Designing a minibinder against an Actinoplanes PE domain-containing protein

The target was a PE domain-containing protein from Actinoplanes, possibly a single domain of it. Its site was a long, largely hydrophobic helical surface with a connecting loop and several acidic residues.

Target sequence: MTGFTVDPERLSASGAALQSVASRLSSELASFQSELAGFGAPWGSDDIGSLIGAAHGEVSSWAFECYQDALDEMASAGADVVDISAQYTEVDENVSRRFRGLLTKLGD

Starting binder, 90 residues in three helices: SSDDDDDEKIDKFIDAFRRLIPLPFEIKDILPEVFGDDDEDVDDIKAIEEKQAKFEAILELRLDDGDDDDEILEALSKFESEFIEARKGR

Modelled complex:
């Protein structure tokens, strides 16, 4: 297997940072869902308001599911990167570059 | 309840609903770094942002004074038609 040396501590930090961001955004999403639900049906309960409410239910349900799925993927990717770093194994150079760039973006 | 109270509820909901859009921006920035620009989740998030913006426009029509029922019904019909087509394309 072709060798590629990486700093395991930096790779682990990148994986952990991705998990942390995914966890924070998941918490924010859950809080946001509760906040929207707390408004009830501000568009009203007449015929027009009920139609607006139905449209809201369709798009919001789809949106929350898609956002949570993306965040679950981020968390899973972060965990995989941490597992790789703990093994101290050779890492594909593309993986190392992607997560090094991510660490720079998240580290502020 | 008064008209002022109803308008205030819709305004507060619109302000809160707008905060949903910034969450996708953070996801949109991170996903391409990890999974690449052509990831399915990136495309899904863009489509959702478009639907959210169109729904917000419908809420703003509901806030307007005057008779907007026909305009709201037309916008909802377009919204539903586009939503059905998006799900067919999945």
């Amino acid at each position: 297997m072709t060798g590629f040396t990486v700093d395991p501590e930096r790779l682990s930090a990148s994986g952990a940072a991705l998990q942390s961001v995914a966890s924070r955004l998941s918490s924010e999403l859950a809080s946001f869902q509760s906040e929207l639900a707390g408004f009830g049906a501000p568009w009203g309960s007449d015929d027009i308001g009920s139609l607006i409410g139905a449209a809201h239910g369709e798009v919001s349900s789809w949106a929350f599911e898609c956002y949570q799925d993306a965040l679950d993927e981020m968390a899973s990717a972060g965990a995989d990167v941490v597992d790789i770093s703990a093994q101290y194994t050779e890492v594909d150079e593309n993986v190392s570059r992607r997560f090094r760039g991510l660490l720079t973006k998240l580290g502020d | 309840s008064s008209d002022d109270d109803d308008d205030e509820k819709i305004d507060k909901f619109i302000d809160a609903f707008r905060r949903l859009i910034p969450l996708p921006f953070e996801i949109k920035d991170i996903l391409p770094e990890v999974f690449g620009d052509d990831d399915e989740d990136v495309d899904d998030i863009k489509a959702i942002e478009e639907k959210q913006a169109k729904f917000e426009a419908i809420l703003e029509l509901r806030l307007d004074d005057g008779d907007d029922d026909d305009e709201i019904l037309e916008a909802l019909s377009k919204f539903e038609s586009e939503f059905i087509e998006a799900r067919k394309g999945r």

All structures and binding effects described here came from computation alone, with nothing measured. Mutations were made in the binder, and each mutant was compared with the template, the best design up to that point.

1. The first mutant combined p.Lys51Met and p.Glu74Lys. In helix 2, Lys51 had grazed target Val59 and Trp62; in helix 3, Glu74 had no stable contact. Predicted affinity increased greatly, and this became the template. The new residues kept the same sparse contacts, while binder Phe55 gained target Val59. Methionine may suit that nonpolar patch, and Lys74 the target's negative charge, but neither was tested alone.

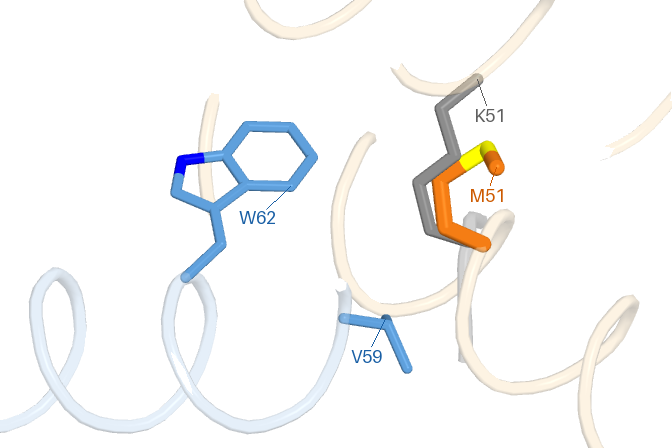
Close-up of p.Lys51Met with target Val59 and Trp62, showing the old side chain in gray, the new in orange and target residues in blue. The close-ups each come from a single predicted structure, whose polar contacts are dashed; some don't hold up in repeat predictions, and the text doesn't count them.

2. The mutations p.Ile45Val and p.Phe83Leu shrank residues resting on target Tyr67 (Ile45) and on Glu58 and Trp62 (Phe83). The mutant ranked lower. Leu83 kept both partners, but Val45 no longer reached the target, a plausible cost. Binder Glu26 also lost its salt bridge to target Arg24.

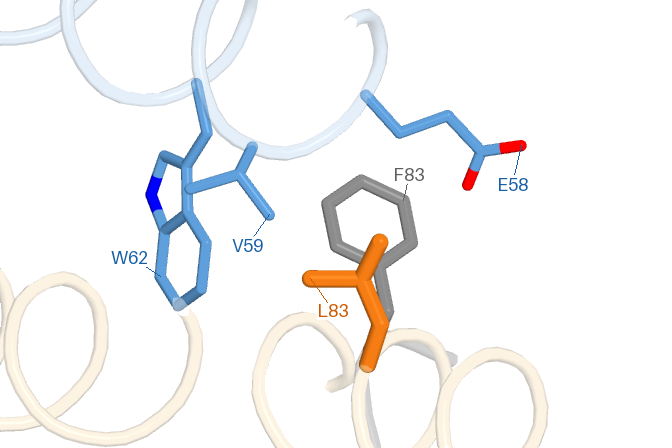
p.Phe83Leu near target Glu58, Val59 and Trp62, with the old binder superposed on the new pose.

3. In helix 1, p.Glu33Leu replaced a glutamate with no lasting target contact. Predicted affinity was essentially unchanged. Leucine found no partner either, so the template was kept.

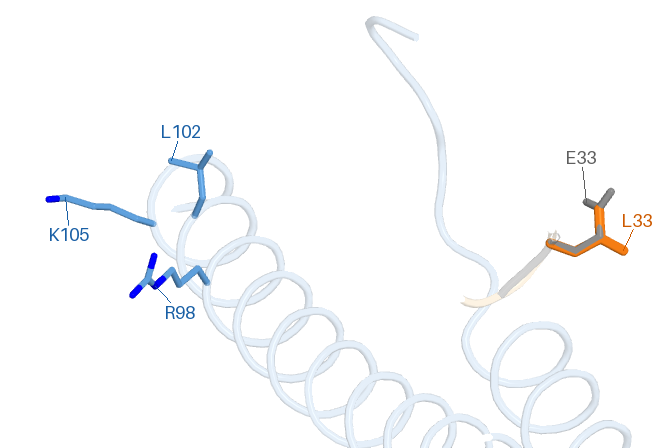
p.Glu33Leu with target Arg98, Leu102 and Lys105.

4. Next came p.Glu49Thr and p.Met51Val, where Glu49 had brushed target Tyr67, and Met51 target Val59 and Trp62. The modelled interface deteriorated. Thr49 made no steady contact, and Val51 sat more firmly on both partners, though binder Phe55 lost Val59. Both new residues are beta-branched and may have suited the helix poorly.

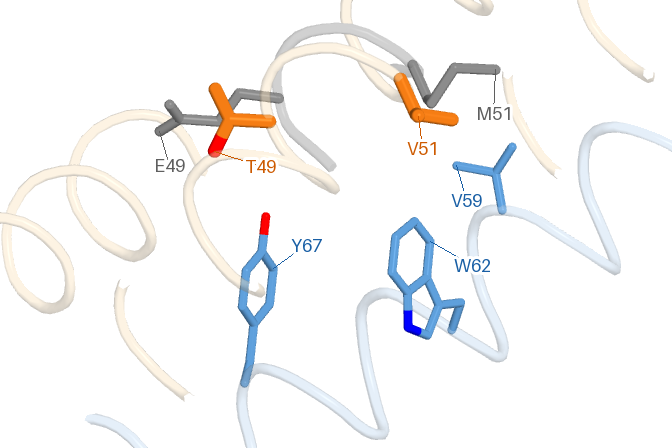
p.Met51Val and p.Glu49Thr with target Val59, Trp62 and Tyr67.

5. With p.Leu76Tyr, an aromatic ring replaced a helix 3 leucine lying against target Leu51 and Ile52. Predicted affinity decreased. Tyrosine kept Leu51 but exchanged Ile52 for Ala55, and some helix 1 contacts disappeared. The larger ring probably fitted this aliphatic patch less well and shifted the binder.

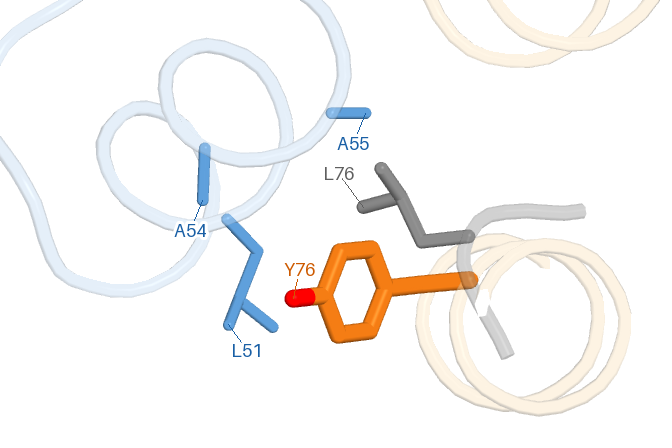
p.Leu76Tyr near target Leu51, Ala54 and Ala55, with the old binder superposed on the new pose.

6. The single mutation p.Glu49Ile revisited the glutamate that skimmed target Tyr67. This mutant ranked higher and was adopted as the template. Ile49 had no steady partner; elsewhere, binder Phe35 gained target Met74 and Phe55 lost Val59. The contacts did not explain the gain, though shedding negative charge may have helped against an acidic target.

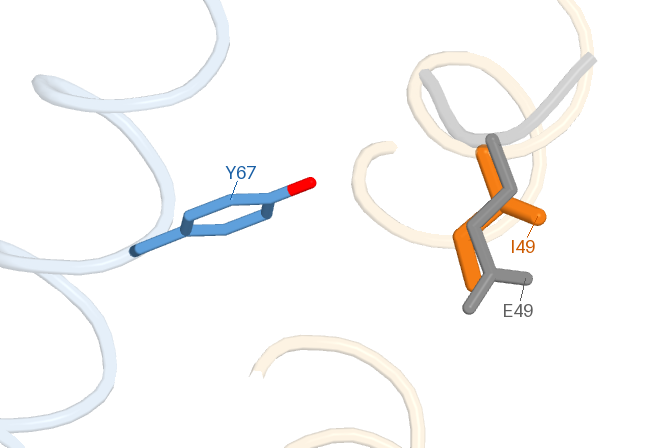
p.Glu49Ile with target Tyr67.

7. In helix 1, p.Ala16Tyr enlarged an alanine set against target Phe39. The change was expected to reduce affinity. Tyr16 reached target Phe32 and Glu35 as well, but binder Arg19 lost its salt bridge to Glu35. The ring may have crowded out that pairing.

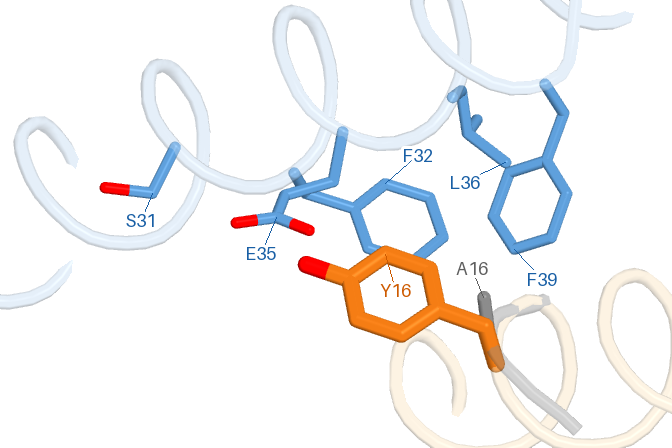
p.Ala16Tyr among target Ser31, Phe32, Glu35, Leu36 and Phe39.

8. Two helix 1 residues were shortened by p.Ile10Val and p.Ile27Val. Ile10 had covered target Pro42 and Trp43, and Ile27 target Tyr67 and Leu71. Predicted affinity fell sharply. Val10 retained only Pro42, and Val27 merely grazed Leu25, Ala70 and Leu71. Removing a carbon from each probably loosened two hydrophobic anchors at once.

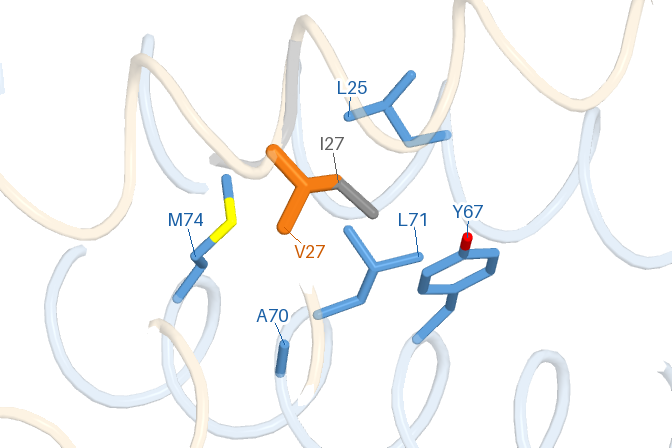
p.Ile27Val with target Leu25, Tyr67, Ala70, Leu71 and Met74.

9. This mutant carried p.Val34Tyr, p.Phe35Met and p.Leu76Thr. On the target, Val34 had touched Leu18; Phe35, Glu73, Met74 and Ala77; and Leu76, Leu51 and Ile52. The modelled interface deteriorated severely. Tyr34 and Thr76 kept those partners, but Met35 held only Glu73. Lost aromatic coverage and a polar threonine on a nonpolar patch could both have contributed.

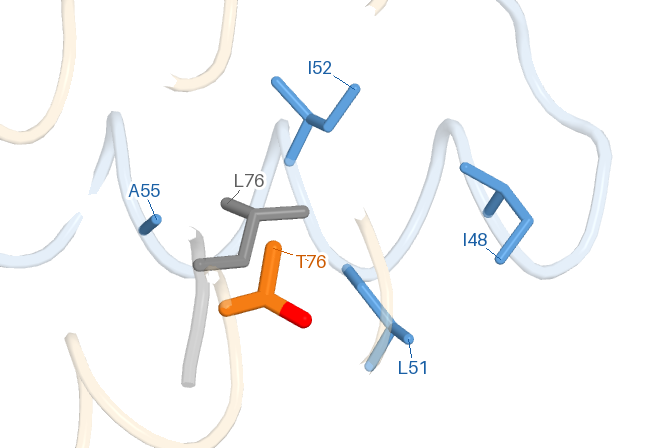
p.Leu76Thr with target Ile48, Leu51, Ile52 and Ala55.

10. The mutations p.Pro24Ala, p.Asp41Lys and p.Asp69Tyr came together. Pro24 had rested on target Tyr67, Asp41 had lain near the like-charged target Glu73, and Asp69 had touched target Ile48. Predicted affinity increased, and all three entered the template. Ala24 and Tyr69 kept their partners, Lys41 lay along target Asp69, Ala70 and Glu73, and binder Phe17 engaged target Phe32, Leu36 and His56. Relieved repulsion and a proline-free helix 1 were plausible, inseparable causes.

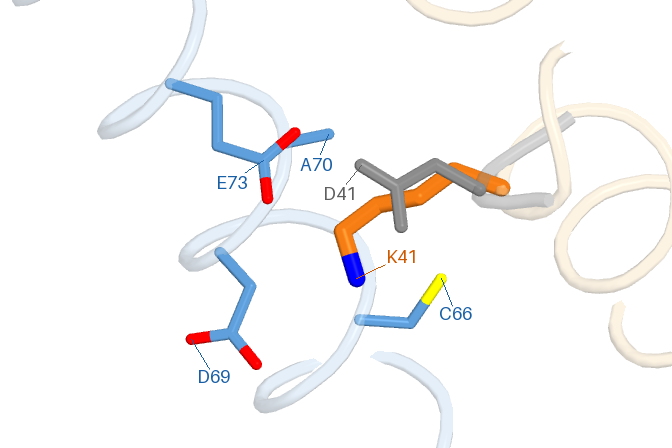
p.Asp41Lys with target Cys66, Asp69, Ala70 and Glu73.

11. Mutations p.Ile48Ala and p.Arg87Lys altered Ile48, nested among target Trp62, Ala63, Cys66 and Tyr67, and Arg87, which lay on Trp62. The mutant ranked below the template. Lys87 stayed on Trp62, but Ala48 lost Cys66, and binder Arg90 left Trp62. Alanine probably underfilled the pocket, although the lysine may have shared the blame.

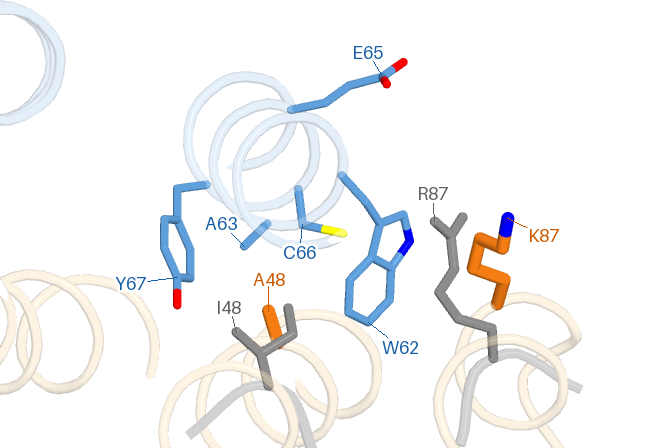
p.Ile48Ala and p.Arg87Lys with target Trp62, Ala63, Cys66 and Tyr67.

12. Here p.Asp6Asn accompanied p.Phe13Arg and p.Phe35Thr. Asp6 had grazed target Pro42, Phe13 had nestled among target Leu36, Phe39, Pro42, Trp43 and His56, and Phe35 had spanned target Glu73, Met74 and Ala77. The combination was expected to reduce affinity. Asn6 lost contact and Thr35 only brushed Glu73. Arg13 hydrogen-bonded to the backbone of target Leu36 and Gly40 but lost His56. Those bonds likely could not offset a charge in a hydrophobic pocket and the missing Phe35 ring.

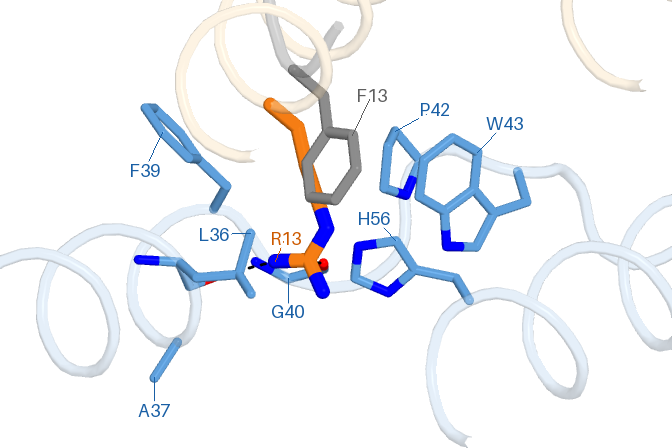
p.Phe13Arg with target Leu36, Phe39, Gly40, Pro42, Trp43 and His56.

13. The next set was p.Asp6Leu, p.Leu31Val and p.Phe79Leu. On the target, Asp6 had skimmed Pro42, Leu31 had covered Ala70 and Met74, and Phe79 had covered Ala55 and Val59. Predicted affinity decreased. Leu6 still only skimmed Pro42, Val31 hardly reached its partners, and Leu79 lost Ala55. Binder Phe17 also disengaged, so thinner hydrophobic packing was the likely cause.

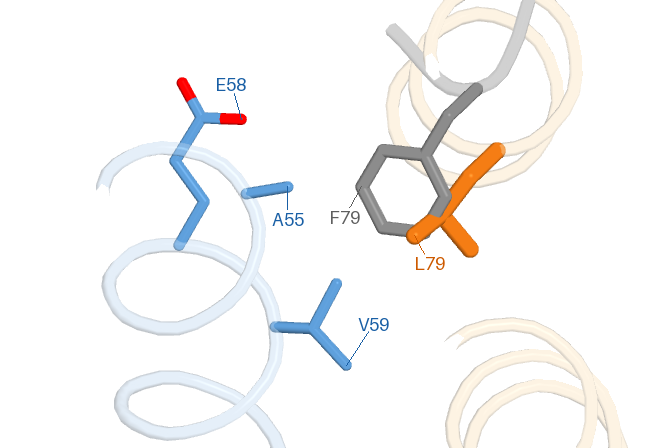
p.Phe79Leu with target Ala55, Glu58 and Val59.

14. Two aromatics were introduced by p.Ile48Phe and p.Arg62Tyr. Ile48 had occupied the pocket between target Trp62 and Tyr67; Arg62 had bonded to the target Trp43 backbone, paired with Asp46 and touched Ile52. The modelled interface deteriorated. Phe48 gained target Val59 but lost Trp62 and Cys66, while Tyr62 kept the hydrogen bond without the salt bridge. Together with mutant 11, this suggested that the pocket preferred a medium-sized side chain.

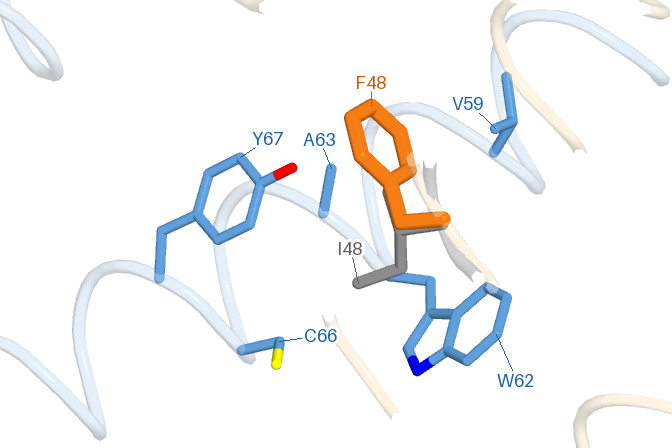
p.Ile48Phe with target Val59, Trp62, Ala63, Cys66 and Tyr67.

15. With p.Tyr69Arg, a positive charge replaced the tyrosine on target Ile48. The ranking held about level, and Tyr69 stayed in the template. Arginine kept Ile48 and added a salt bridge to target Asp47, which was perhaps too exposed to water to add much.

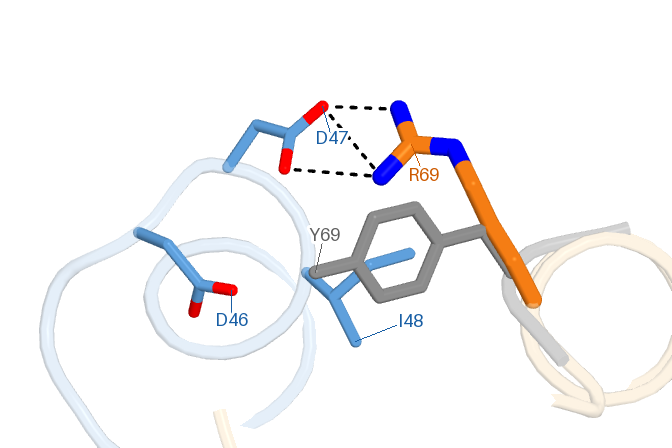
p.Tyr69Arg with target Asp46, Asp47 and Ile48.

16. In helix 1, p.Lys9Trp and p.Ala24Phe enlarged Lys9, which had grazed target Phe39 and Pro42, and Ala24, which lay against target Tyr67. The pair was expected to reduce affinity greatly. Trp9 settled onto both partners and Phe24 kept Tyr67, but binder Phe17 lost target Leu36 and His56, and binder Leu20 lost Tyr67. The bulk may have displaced the helix.

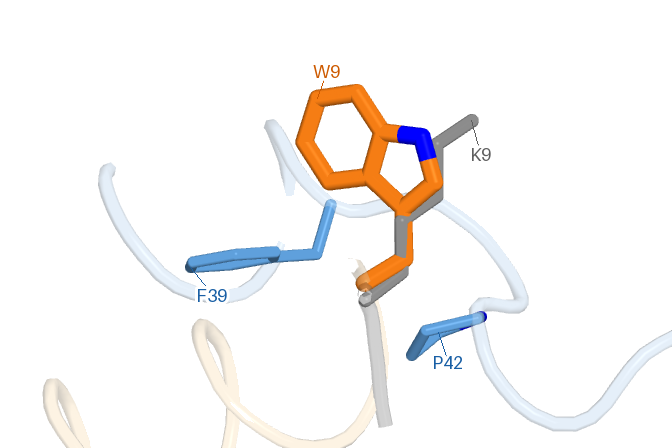
p.Lys9Trp with target Phe39 and Pro42.

17. The mutations p.Phe13Ile and p.Glu80Gly changed the phenylalanine in the pocket around target Trp43 and a glutamate near the like-charged target Glu58. Predicted affinity hardly moved, and the template remained. Ile13 kept every partner except His56, Gly80 had none, and binder Arg62 lost its salt bridge. The pocket may have tolerated another hydrophobe, or relieved repulsion may have masked a loss.

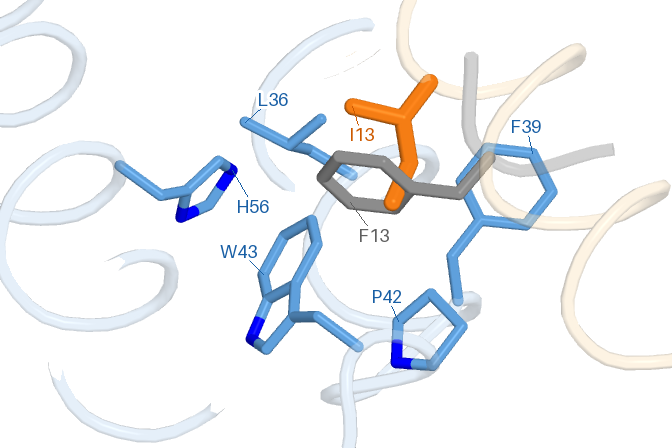
p.Phe13Ile with target Leu36, Phe39, Pro42, Trp43 and His56.

18. On its own, p.Phe83Leu replaced the ring lying on target Glu58 and Trp62. The mutant ranked about the same as the template. Leucine retained both contacts, although binder Ala47 and Arg90 left Trp62. This pointed to p.Ile45Val as the likelier liability in mutant 2, albeit on an earlier template.

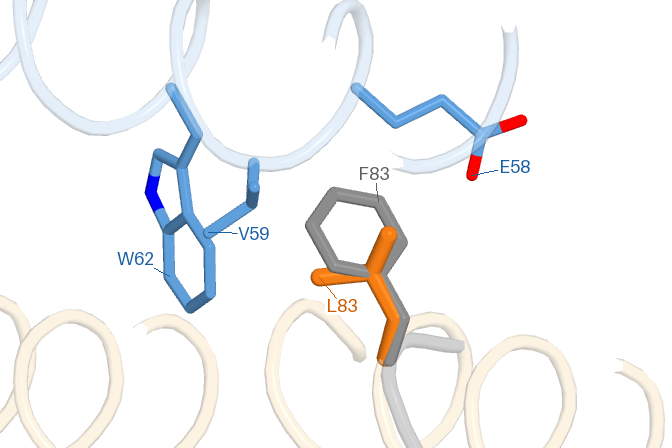
p.Phe83Leu with target Glu58, Val59 and Trp62.

The best design overall was mutant 10, carrying p.Pro24Ala, p.Asp41Lys, p.Glu49Ile, p.Lys51Met, p.Asp69Tyr and p.Glu74Lys. It ranked far higher than the start, and its interface was predicted with confidence.

Final sequence: SSDDDDDEKIDKFIDAFRRLIPLAFEIKDILPEVFGDDDEKVDDIKAIIEMQAKFEAILELRLDDGDDYDEILKALSKFESEFIEARKGR

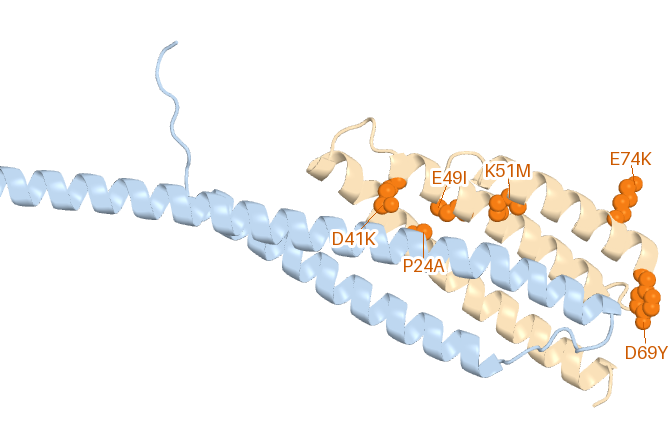
The final complex, with the target in pale blue, the binder in pale orange and side chains that differ from the start as orange spheres.

The predictions favored a binder with well-fitted hydrophobic side chains on all three helices. In helix 1, Ile10 and a hydrophobe at 13 covered target Pro42 and Trp43, while Ile27, Leu31 and Phe35 covered the stretch from target Tyr67 to Ala77. In helix 2, Ile45 met target Tyr67, Ile48 filled the adjoining pocket, and Arg62 bonded to target Trp43 and Asp46. In helix 3, Leu76 and Phe79 covered target Leu51 to Val59, and position 83 accepted phenylalanine or leucine.

The predictions also favored fewer acidic binder residues, as at 41, 49, 69 and 74, and alanine at 16 and 24. They argued against shortening the hydrophobic anchors other than Phe13 and Phe83, placing a charge at 13, or putting large rings at 16, 24, 48 or 76, although many of these changes were tested only in combination.